# Mutating an antibody Fv against a gammaproteobacterial DNA-binding protein

The target is a DNA-binding protein from Gammaproteobacteria, or possibly one domain of it: MPNTSITEQARQQARENLVKRGQSAKDFAEQHNLNPSTVYAVLSGQSRCRRGEAHRAAVLLGIKDGVIEQ

The starting antibody Fv, with its heavy and light chains each numbered sequentially: VH: EVQLVQSGAEVKKPGASVKVSCKASGYTFGRYMMHWVRQAPGQGLEWIGGINPLYGAQIYRRKFQGRVTMTADTSTSTVYMELSSLRSEDTAVYYCARSNGTPFPYWGQGTLVTVSS VL: DVQVTQSPSSLSASVGDRVTITCRSSQSLLLDDGNNGLSWYLHKPGKAPQLLIYEASKRASGVPDRFSGSGSGTDFTLTISSLQPEDFATYYCMQSLDLLRTFGQGTKVEIK

This is the structural model for those sequences.
């Protein structure tokens, strides 16, 4: 995939930001009213982040461009 | 009314760094990504990178990786782009642009950075 | 990286002419939501770029009806139905398939 390395760069930055905050992916999910499995899938690249919860998670994590809503 | 107001023109020597600011108003600052785009004389538009101002997460075009740093200050509603190890080919007008997801509907006025010996 | 290539690189036209500019992407810009991640911008020296068209075919607020966009997937067209004096400028397409953006090289529309 021609965009894999750059998409992975965004996921890596998101994982690093969680570490810097002392937050697990589960903590992030609870903070933002997300299912933890959704956050895991987004951070691992297993989700396409099309709509709904996965899209919201990806935007909040800074992996996808969109309206950033708490 | 959405406004993006950038800092003034800069003249720098090769090897120096420049930090350009983009102050946003007219919307909730942390709600949208901010992007940076430049145009060198006689050249087209070139996307540099973007920042999620809520988390401070950044994404950069590979060409700029290691030389560019984008930061955001929510207390002043301002995004910064710092470009280091300047070369003459970095002479360009630098724009901040706010996305609405995919398009860039709002742009700053541009900041001319001139790199000369 | 996703490449986008515009054609032509420049053109000469008169006021009132119909102008078409194409943008071709190295891969499909069709997004998961059914929209295309392709936008068009007008740029004049000394001014910020101006968004004209987003999602391939939607006019941005305040953009005159003479501007229209079409296409899907890899091939896109910007049309100016009747060129006006203020339309002499350079036009850029931009792909936004994901976080990375790529501009086309630009099409300069000059007065004949």
């Amino acid at each position: 995939m021609p965009n894999t390395s750059i998409t992975e760069q965004a996921r890596q930055q998101a994982r690093e930001n969680l570490v810097k905050r002392g937050q697990s992916a589960k903590d992030f999910a609870e903070q933002h009213n997300l299912n933890p499995s959704t956050v895991y899938a987004v951070l691992s690249g297993q989700s396409r982040c099309r709509r709904g919860e996965a899209h919201r998670a990806a935007v909040l994590l800074g992996i996808k461009d969109g309206v950033i809503e708490q | 009314e959405v406004q993006l107001v950038q800092s003034g023109a800069e003249v720098k020597k090769p090897g120096a760094s420049v930090k350009v600011s983009c102050k946003a108003s007219g919307y909730t600052f942390g709600r949208y990504m901010m992007h940076w785009v430049r145009q060198a004389p006689g050249q087209g538009l070139e996307w540099i990178g973007g920042i999620n101002p809520l988390y401070g997460a950044q994404i950069y075009r590979r060409k700029f990786q290691g030389r560019v740093t984008m930061t955001a200050d929510t207390s002043t509603s301002t995004v910064y782009m710092e470009l280091s190890s300047l070369r003459s080919e970095d002479t360009a007008v630098y724009y901040c642009a706010r996305s609405n997801g995919t398009p860039f509907p709002y742009w700053g006025q541009g900041t001319l950075v001139t790199v000369s010996s | 990286d996703v490449q986008v290539t515009q054609s032509p690189s420049s053109l000469s036209a008169s006021v009132g002419d119909r102008v078409t500019i194409t943008c071709r992407s190295s891969q499909s810009l069709l997004l998961d939501d059914g929209n295309n991640g392709l936008s068009w911008y007008l740029h004049k020296p000394g001014k910020a770029p101006q968004l004209l068209i987003y999602e391939a075919s939607k006019r941005a607020s305040g953009v005159p009806d003479r501007f229209s966009g079409s296409g899907s997937g890899t091939d896109f067209t910007l049309t100016i139905s009747s060129l006006q004096p203020e339309d002499f400028a350079t036009y850029y397409c931009m792909q936004s398939l994901d976080l990375l953006r790529t501009f086309g090289q630009g099409t300069k529309v000059e007065i004949k």

Every structure and outcome here comes from a computer model of the interface, and none has been measured.

Mutant 1. Heavy Asn52Ile + Tyr55Met changes CDR-H2, where Asn52 hydrogen-bonds to the backbone of target Val59 and Tyr55 rests against target Arg21, Phe28 and Leu60. The mutant scores far below the parent sequence. The model cannot place it reliably, so there are no new contacts to read. Isoleucine cannot make asparagine's side-chain hydrogen bond, which is a plausible cause, but either mutation could be responsible.

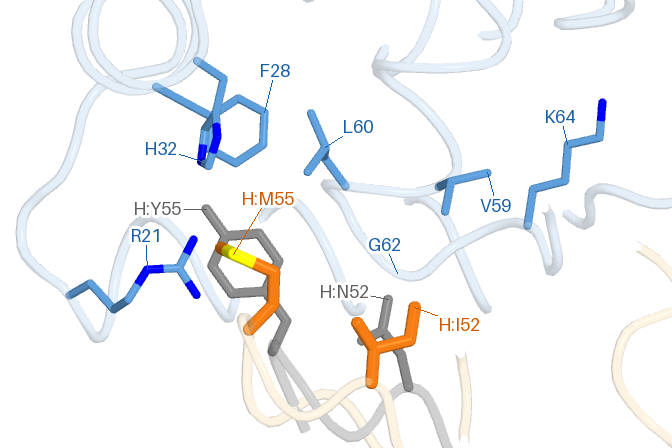
Heavy Asn52Ile + Tyr55Met, with old side chains in gray, new ones in orange, and target residues including Arg21, Phe28, Val59 and Leu60 in blue. These views use one predicted model apiece and draw its polar contacts as dashes; only those that persist from model to model count as bonds in the text.

Mutant 2. Heavy Gly30Thr adds a side chain at a CDR-H1 position that only grazes target Ile68. Predicted affinity is essentially unchanged, and the parent sequence stays. Threonine is just as peripheral as glycine, which may be why. Nearby, CDR-H2 gains hydrogen bonds to target Asn17, Arg21 and Leu60, without an evident benefit.

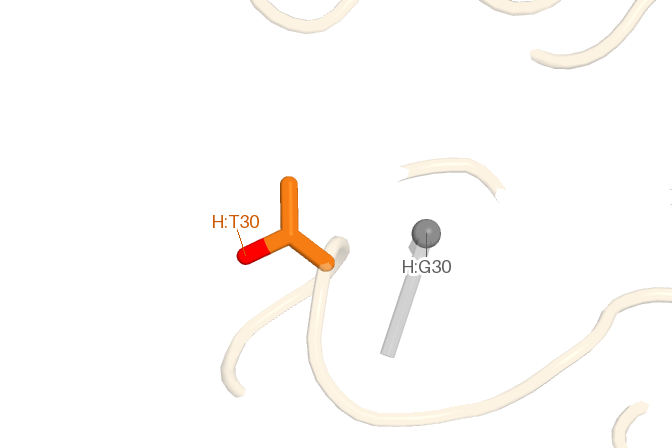
Heavy Gly30Thr, with no target residue near enough to be drawn.

Mutant 3. Heavy Asn52Leu + light Leu100Ile replaces the asparagine bonded to the target's Val59 backbone and a CDR-L3 leucine lying against target Ile6. The modelled interaction gets much weaker, and no dependable binding arrangement emerges. As in mutant 1, a hydrophobic side chain has replaced the amide at heavy 52. That casts suspicion on the lost hydrogen bond, although neither mutant isolates it.

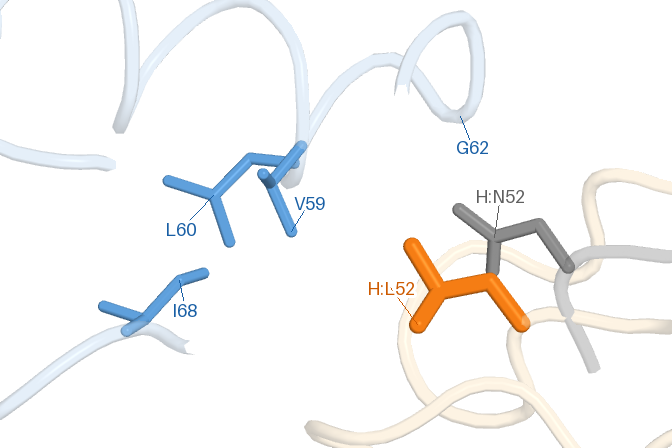
Heavy Asn52Leu beside target Val59, Leu60, Gly62 and Ile68.

Mutant 4. Heavy Met33Arg puts a positive charge in CDR-H1, where methionine sits against target Asp65. The predicted effect is strongly negative, and the model finds no convincing placement for the antibody. Arginine next to aspartate might suggest a salt bridge, but there may be too little room here for its large, water-loving tip.

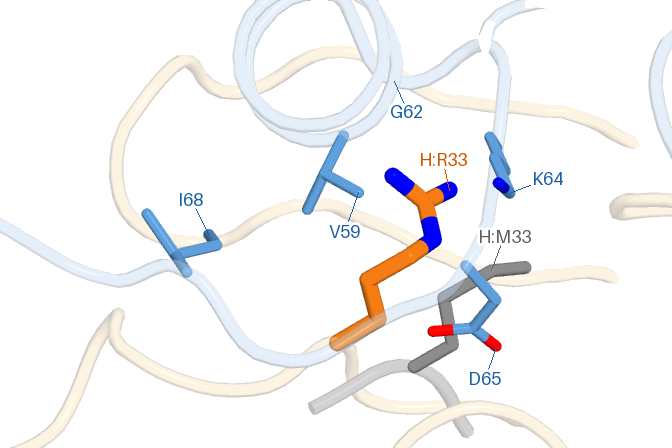
Heavy Met33Arg with target Lys64, Asp65 and their neighbors.

Mutant 5. Heavy Arg31Asn shortens a CDR-H1 residue that contacts target Val67, forms a salt bridge with Glu69 and shares a backbone hydrogen bond with Ile68. It scores about level with the parent sequence. Asparagine simply lies against target Ile68, while heavy Leu54 loses its contact there. The salt bridge seems to contribute little, as is common for charge pairs exposed to water.

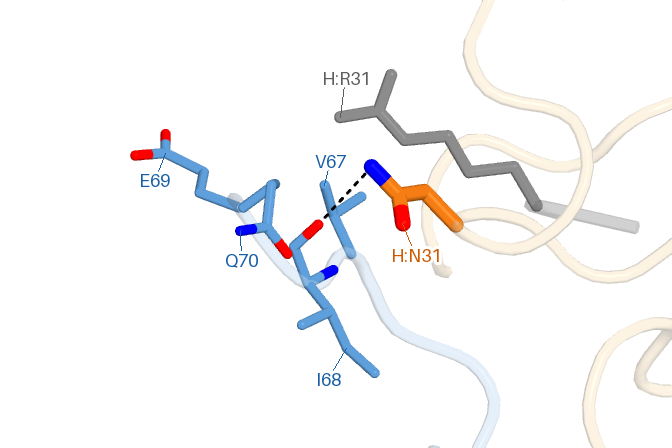
Heavy Arg31Asn along target Val67, Ile68, Glu69 and Gln70.

Mutant 6. Heavy Tyr32Val + light Gln27Tyr alters a CDR-H1 tyrosine that brushes target Val67 and Ile68, and a CDR-L1 glutamine with no consistent target contact. Predicted affinity is lower. The valine meets target Val67 and the new tyrosine reaches Pro2, but target Ile68 loses its backbone bond to heavy Arg31 and its contact with heavy Leu54. Heavy Tyr32 may support the surrounding loops, though the light mutation could share the blame.

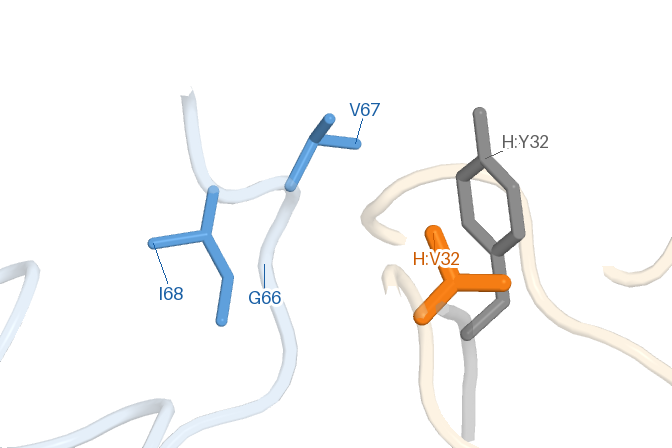
Heavy Tyr32Val near target Gly66, Val67 and Ile68.

Mutant 7. Heavy Tyr55Glu puts an acid in place of the ring that leans on target Arg21, Phe28 and Leu60. The predicted effect is neutral. Glutamate retains the Phe28 and Leu60 contacts, forms a salt bridge with target Arg21 and hydrogen-bonds to His32. These polar gains may only repay the cost of losing the ring and drawing a charge out of water.

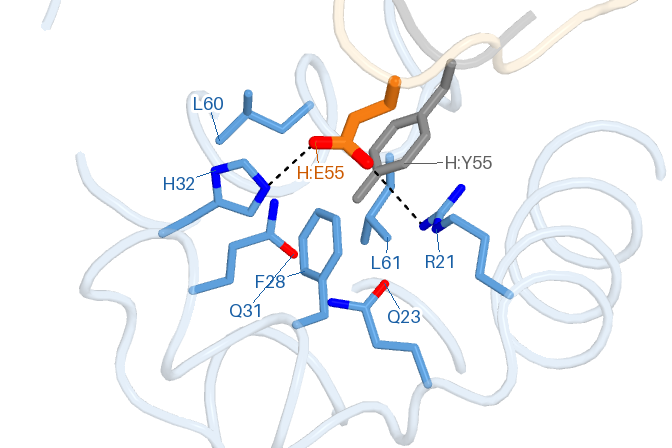
Heavy Tyr55Glu among target residues including Arg21, Phe28, His32 and Leu60.

Mutant 8. Heavy Gly30Thr + light Arg101Tyr changes the glycine skimming target Ile68 and a CDR-L3 arginine salt-bridged to target Asp65. The mutant scores far above the parent sequence and takes its place. Tyrosine lies against Asp65 and hydrogen-bonds to it, while CDR-H2 gains contacts with target Asn17, Leu60 and Gln70. Since Gly30Thr alone made no difference, Arg101Tyr probably drives the gain. Target Asp65 already has partners in heavy His35 and Ser99, so a neutral donor may fit this enclosed spot better than a charged one.

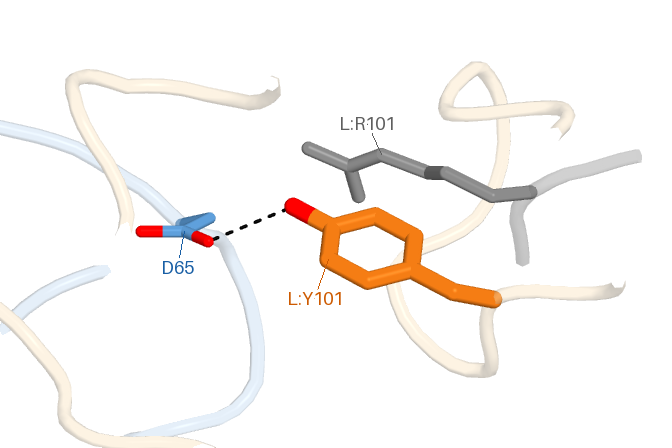
Light Arg101Tyr next to target Asp65.

Mutant 9. Heavy Ser99Tyr enlarges the CDR-H3 serine that hydrogen-bonds to target Asp65. The modelled interaction holds steady. The ring settles against target Asp65 and Gly66, while light Tyr101 loses its packing against Asp65. The added surface may roughly offset the missing hydrogen bond, and serine stays in the parent sequence.

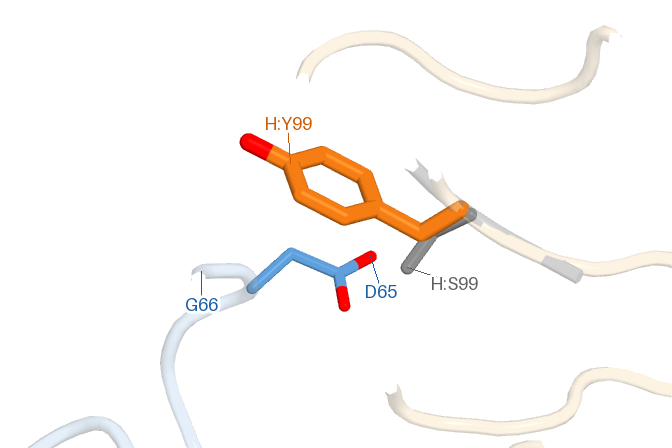
Heavy Ser99Tyr with target Asp65 and Gly66.

Mutant 10. Heavy Ile59Leu moves the branch point of a CDR-H2 side chain that now touches target Ala10 and Ile63. Predicted affinity hardly moves. Leucine keeps Ala10 and trades Ile63 for Gln13, with a few contacts shifting elsewhere. This patch of the target seems to accept either hydrophobic shape.

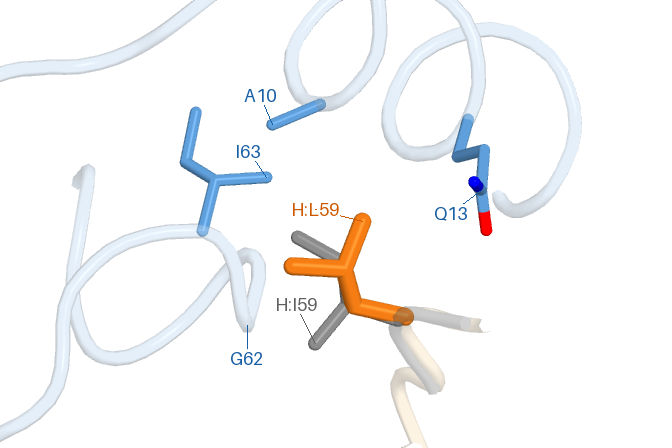
Heavy Ile59Leu beside target Ala10, Gln13, Gly62 and Ile63.

Mutant 11. Light Asp98Gln removes a charge from CDR-L3, where aspartate makes only glancing contact with target Ser5 and Thr7. The predicted effect is positive, and the mutation joins the parent sequence. Glutamine fits against target Thr7, while heavy Tyr55 and Ala57 pick up target Gln31 and Leu61, respectively. A longer, neutral side chain probably lies more easily along this uncharged, polar stretch.

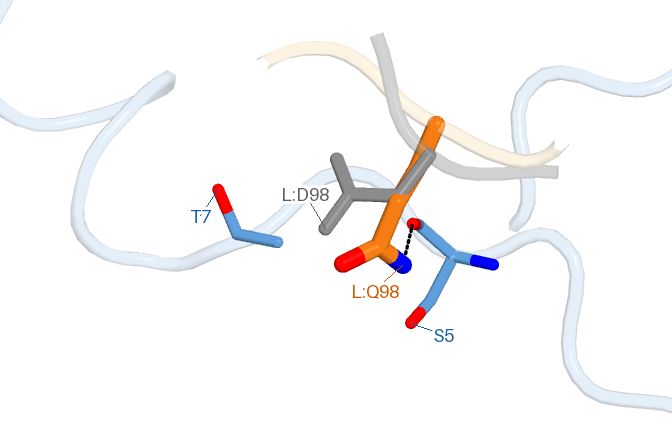
Light Asp98Gln alongside target Ser5 and Thr7.

Mutant 12. Light Asp32Ser takes away the CDR-L1 acid that forms salt bridges with target Arg48 and Arg50. The mutant scores much like the parent sequence. Serine hardly reaches Arg50, and nothing replaces the bridges. These target arginines sit in a loop, where water may serve them about as well as the aspartate does.

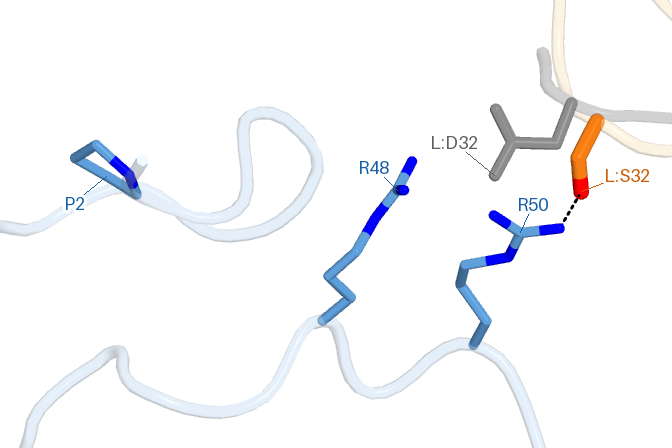
Light Asp32Ser with target Pro2, Arg48 and Arg50.

Mutant 13. Heavy Tyr55Glu returns in the current parent sequence, where the ring contacts target Arg21, Gln23, Phe28, Gln31 and His32 and hydrogen-bonds to Gln23. Predicted affinity stays about the same. Glutamate pairs with Arg21 and touches Phe28 and His32, but heavy Gly56 loses its backbone bond to Arg21. Ring and charge again look like an even trade.

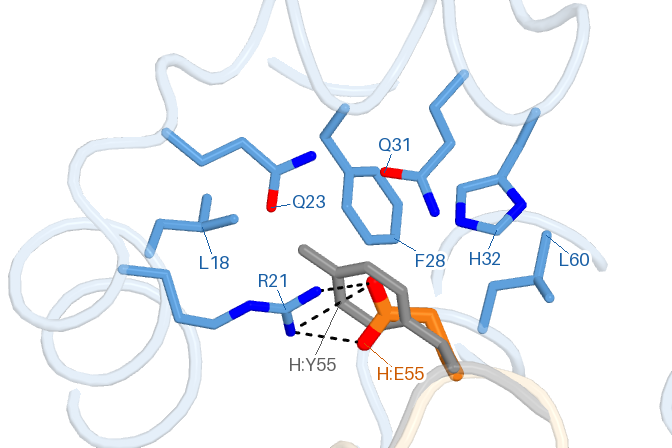
Heavy Tyr55Glu facing target residues including Arg21, Gln23, Phe28 and His32.

Mutant 14. Light Leu31Val + Asp32Lys trims a leucine at the fringe of target Thr4 and reverses the charge paired with target Arg48 and Arg50. There is no appreciable predicted effect. Valine makes no lasting contact, and lysine lies against Arg50 despite their like charges. Tolerance of a reversal adds to the case that charge matters little at this spot.

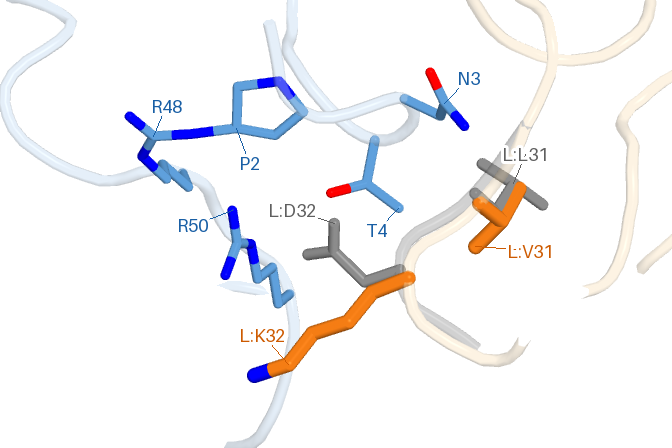
Light Leu31Val + Asp32Lys near target Pro2, Asn3, Thr4, Arg48 and Arg50.

Mutant 15. Heavy Tyr55Ser leaves a small hydroxyl side chain where the ring spans target Arg21, Gln23, Phe28, Gln31 and His32. The modelled interaction gets stronger, and this becomes the parent sequence. Serine touches target Leu60 and hydrogen-bonds to its backbone, a bond that heavy Asn52 gives up. Heavy Pro53, Leu54 and Ile59 gain contacts with target Ile68, Leu60 and Gln13, respectively. A short residue may let CDR-H2 settle more snugly than tyrosine or glutamate allows.

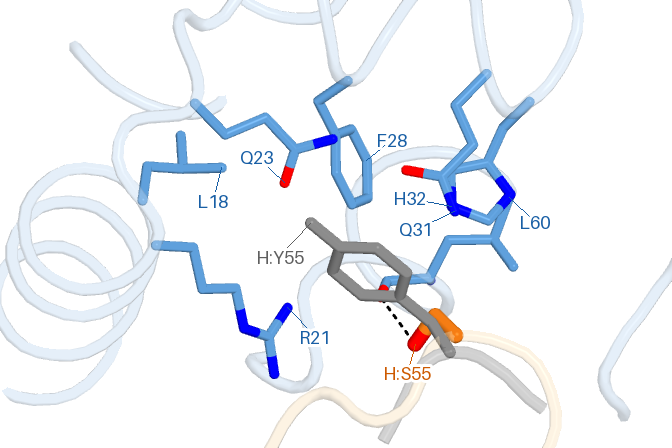
Heavy Tyr55Ser with surrounding target residues, including Arg21, Phe28, His32 and Leu60.

Mutant 16. Heavy Tyr32Lys + light Leu100Val changes residues with only faint contacts, the tyrosine to target Val67 and Ile68 and the leucine to target Gln9 and Gln13. It scores below the parent sequence. Lysine meets Val67 and valine still skims Gln9, but heavy Asn52 and Pro53 lose target Ile68, and heavy Leu54 loses Gln70. The echo of mutant 6 suggests that heavy Tyr32 helps position its neighbors, though again it is not changed alone.

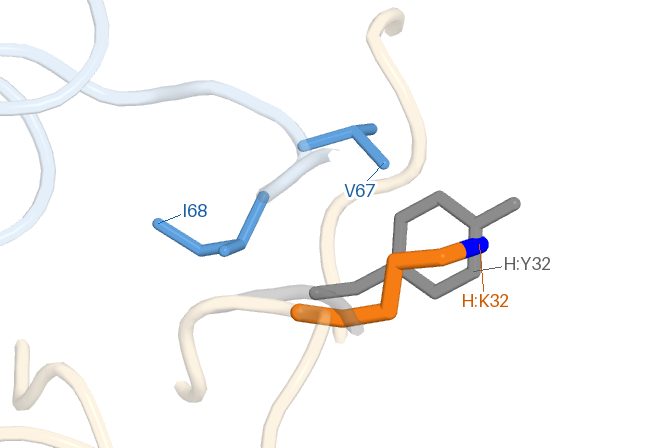
Heavy Tyr32Lys beside target Val67 and Ile68.

Mutant 17. Light Asp32Trp + Leu99Asn replaces the acid facing target Arg48 and Arg50, and a CDR-L3 leucine that rests on target Ile63 and Lys64 while its backbone bonds to Thr7. Predicted affinity is lower. Tryptophan lies against target Arg50 and Arg51, and asparagine contacts target Ile63 through Asp65 and bonds to the Gly62 backbone. However, the light chain loses contacts with target Thr4, Ser5 and Gln9, along with that bond to Thr7. Because light 32 tolerates serine and lysine, losing the hydrophobic leucine is the likelier cause, but tryptophan's bulk cannot be excluded.

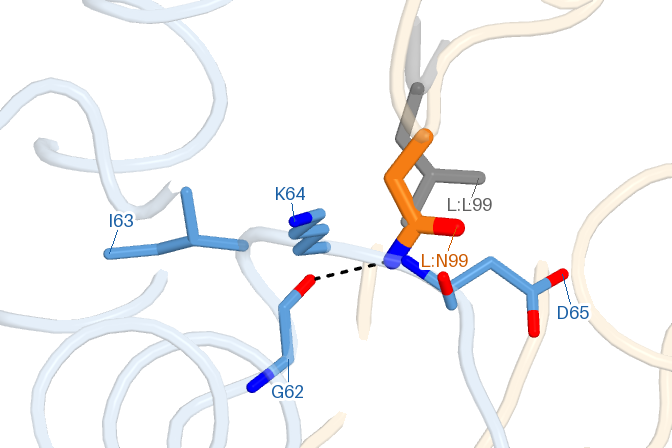
Light Leu99Asn against target Gly62, Ile63, Lys64 and Asp65.

Mutant 18. Light Leu30Ser shrinks a CDR-L1 residue whose backbone hydrogen-bonds to target Asn3. The modelled interaction is about as strong as before, so the parent sequence stands. Serine makes the same backbone bond, which probably explains why the side chain matters so little.

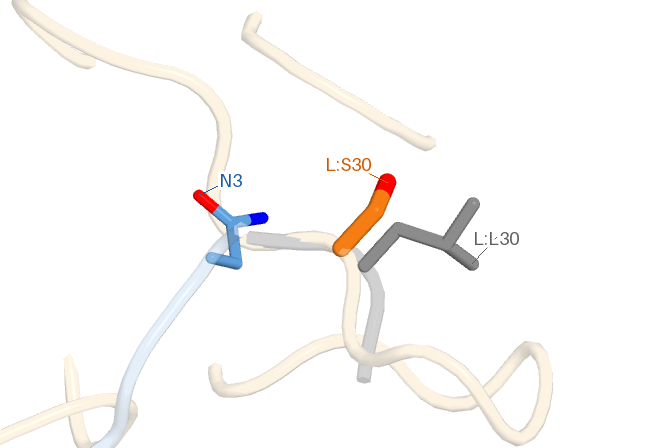
Light Leu30Ser next to target Asn3.

The best design overall is mutant 15, which carries heavy Gly30Thr + Tyr55Ser and light Asp98Gln + Arg101Tyr. Its predicted affinity is far higher than that of the start, and its interface is modelled with confidence.

Its sequence is: VH: EVQLVQSGAEVKKPGASVKVSCKASGYTFTRYMMHWVRQAPGQGLEWIGGINPLSGAQIYRRKFQGRVTMTADTSTSTVYMELSSLRSEDTAVYYCARSNGTPFPYWGQGTLVTVSS VL: DVQVTQSPSSLSASVGDRVTITCRSSQSLLLDDGNNGLSWYLHKPGKAPQLLIYEASKRASGVPDRFSGSGSGTDFTLTISSLQPEDFATYYCMQSLQLLYTFGQGTKVEIK

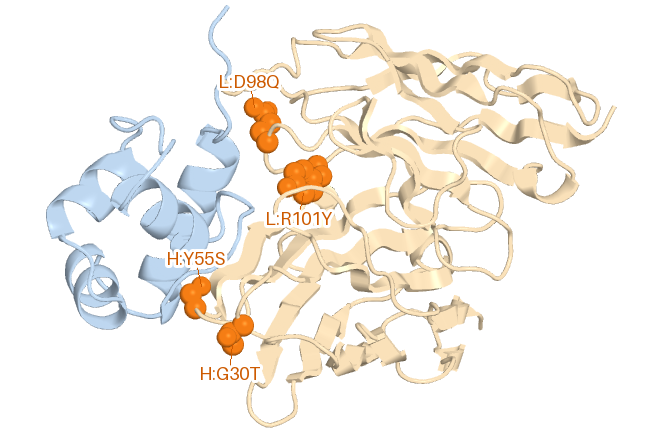
The whole final complex, with the target in pale blue, the binder in pale orange and side chains that differ from the start as orange spheres.

So what does this target want? Around target Asp65, the predictions favor neutral partners: hydrogen bonds from light Tyr101 and heavy His35, with heavy Met33 packed alongside. Heavy 99 accepts serine or tyrosine. Arginine is the thing to avoid here, since it scores far below methionine at heavy 33 and appears much poorer than tyrosine at light 101.

Along target Val59 and Leu60, the predictions favor compact polar side chains that can bond to the backbone, namely asparagine at heavy 52 and serine at heavy 55. Between them, heavy Pro53 and Leu54 offer hydrophobic surface to target Ile68. In CDR-L3, neutral glutamine is preferred to aspartate at light 98, beside target Ser5 and Thr7, while light Leu99 covers target Ile63 and Lys64.

On the less certain evidence of paired mutations, avoid hydrophobic replacements for heavy Asn52, and keep heavy Tyr32 and light Leu99. The salt bridges from heavy 31 and light 32 can each go at little predicted cost, and adding one at heavy 55 brings no predicted gain. Across this site, the predictions favor close fit and neutral hydrogen bonds over matching the target's charges.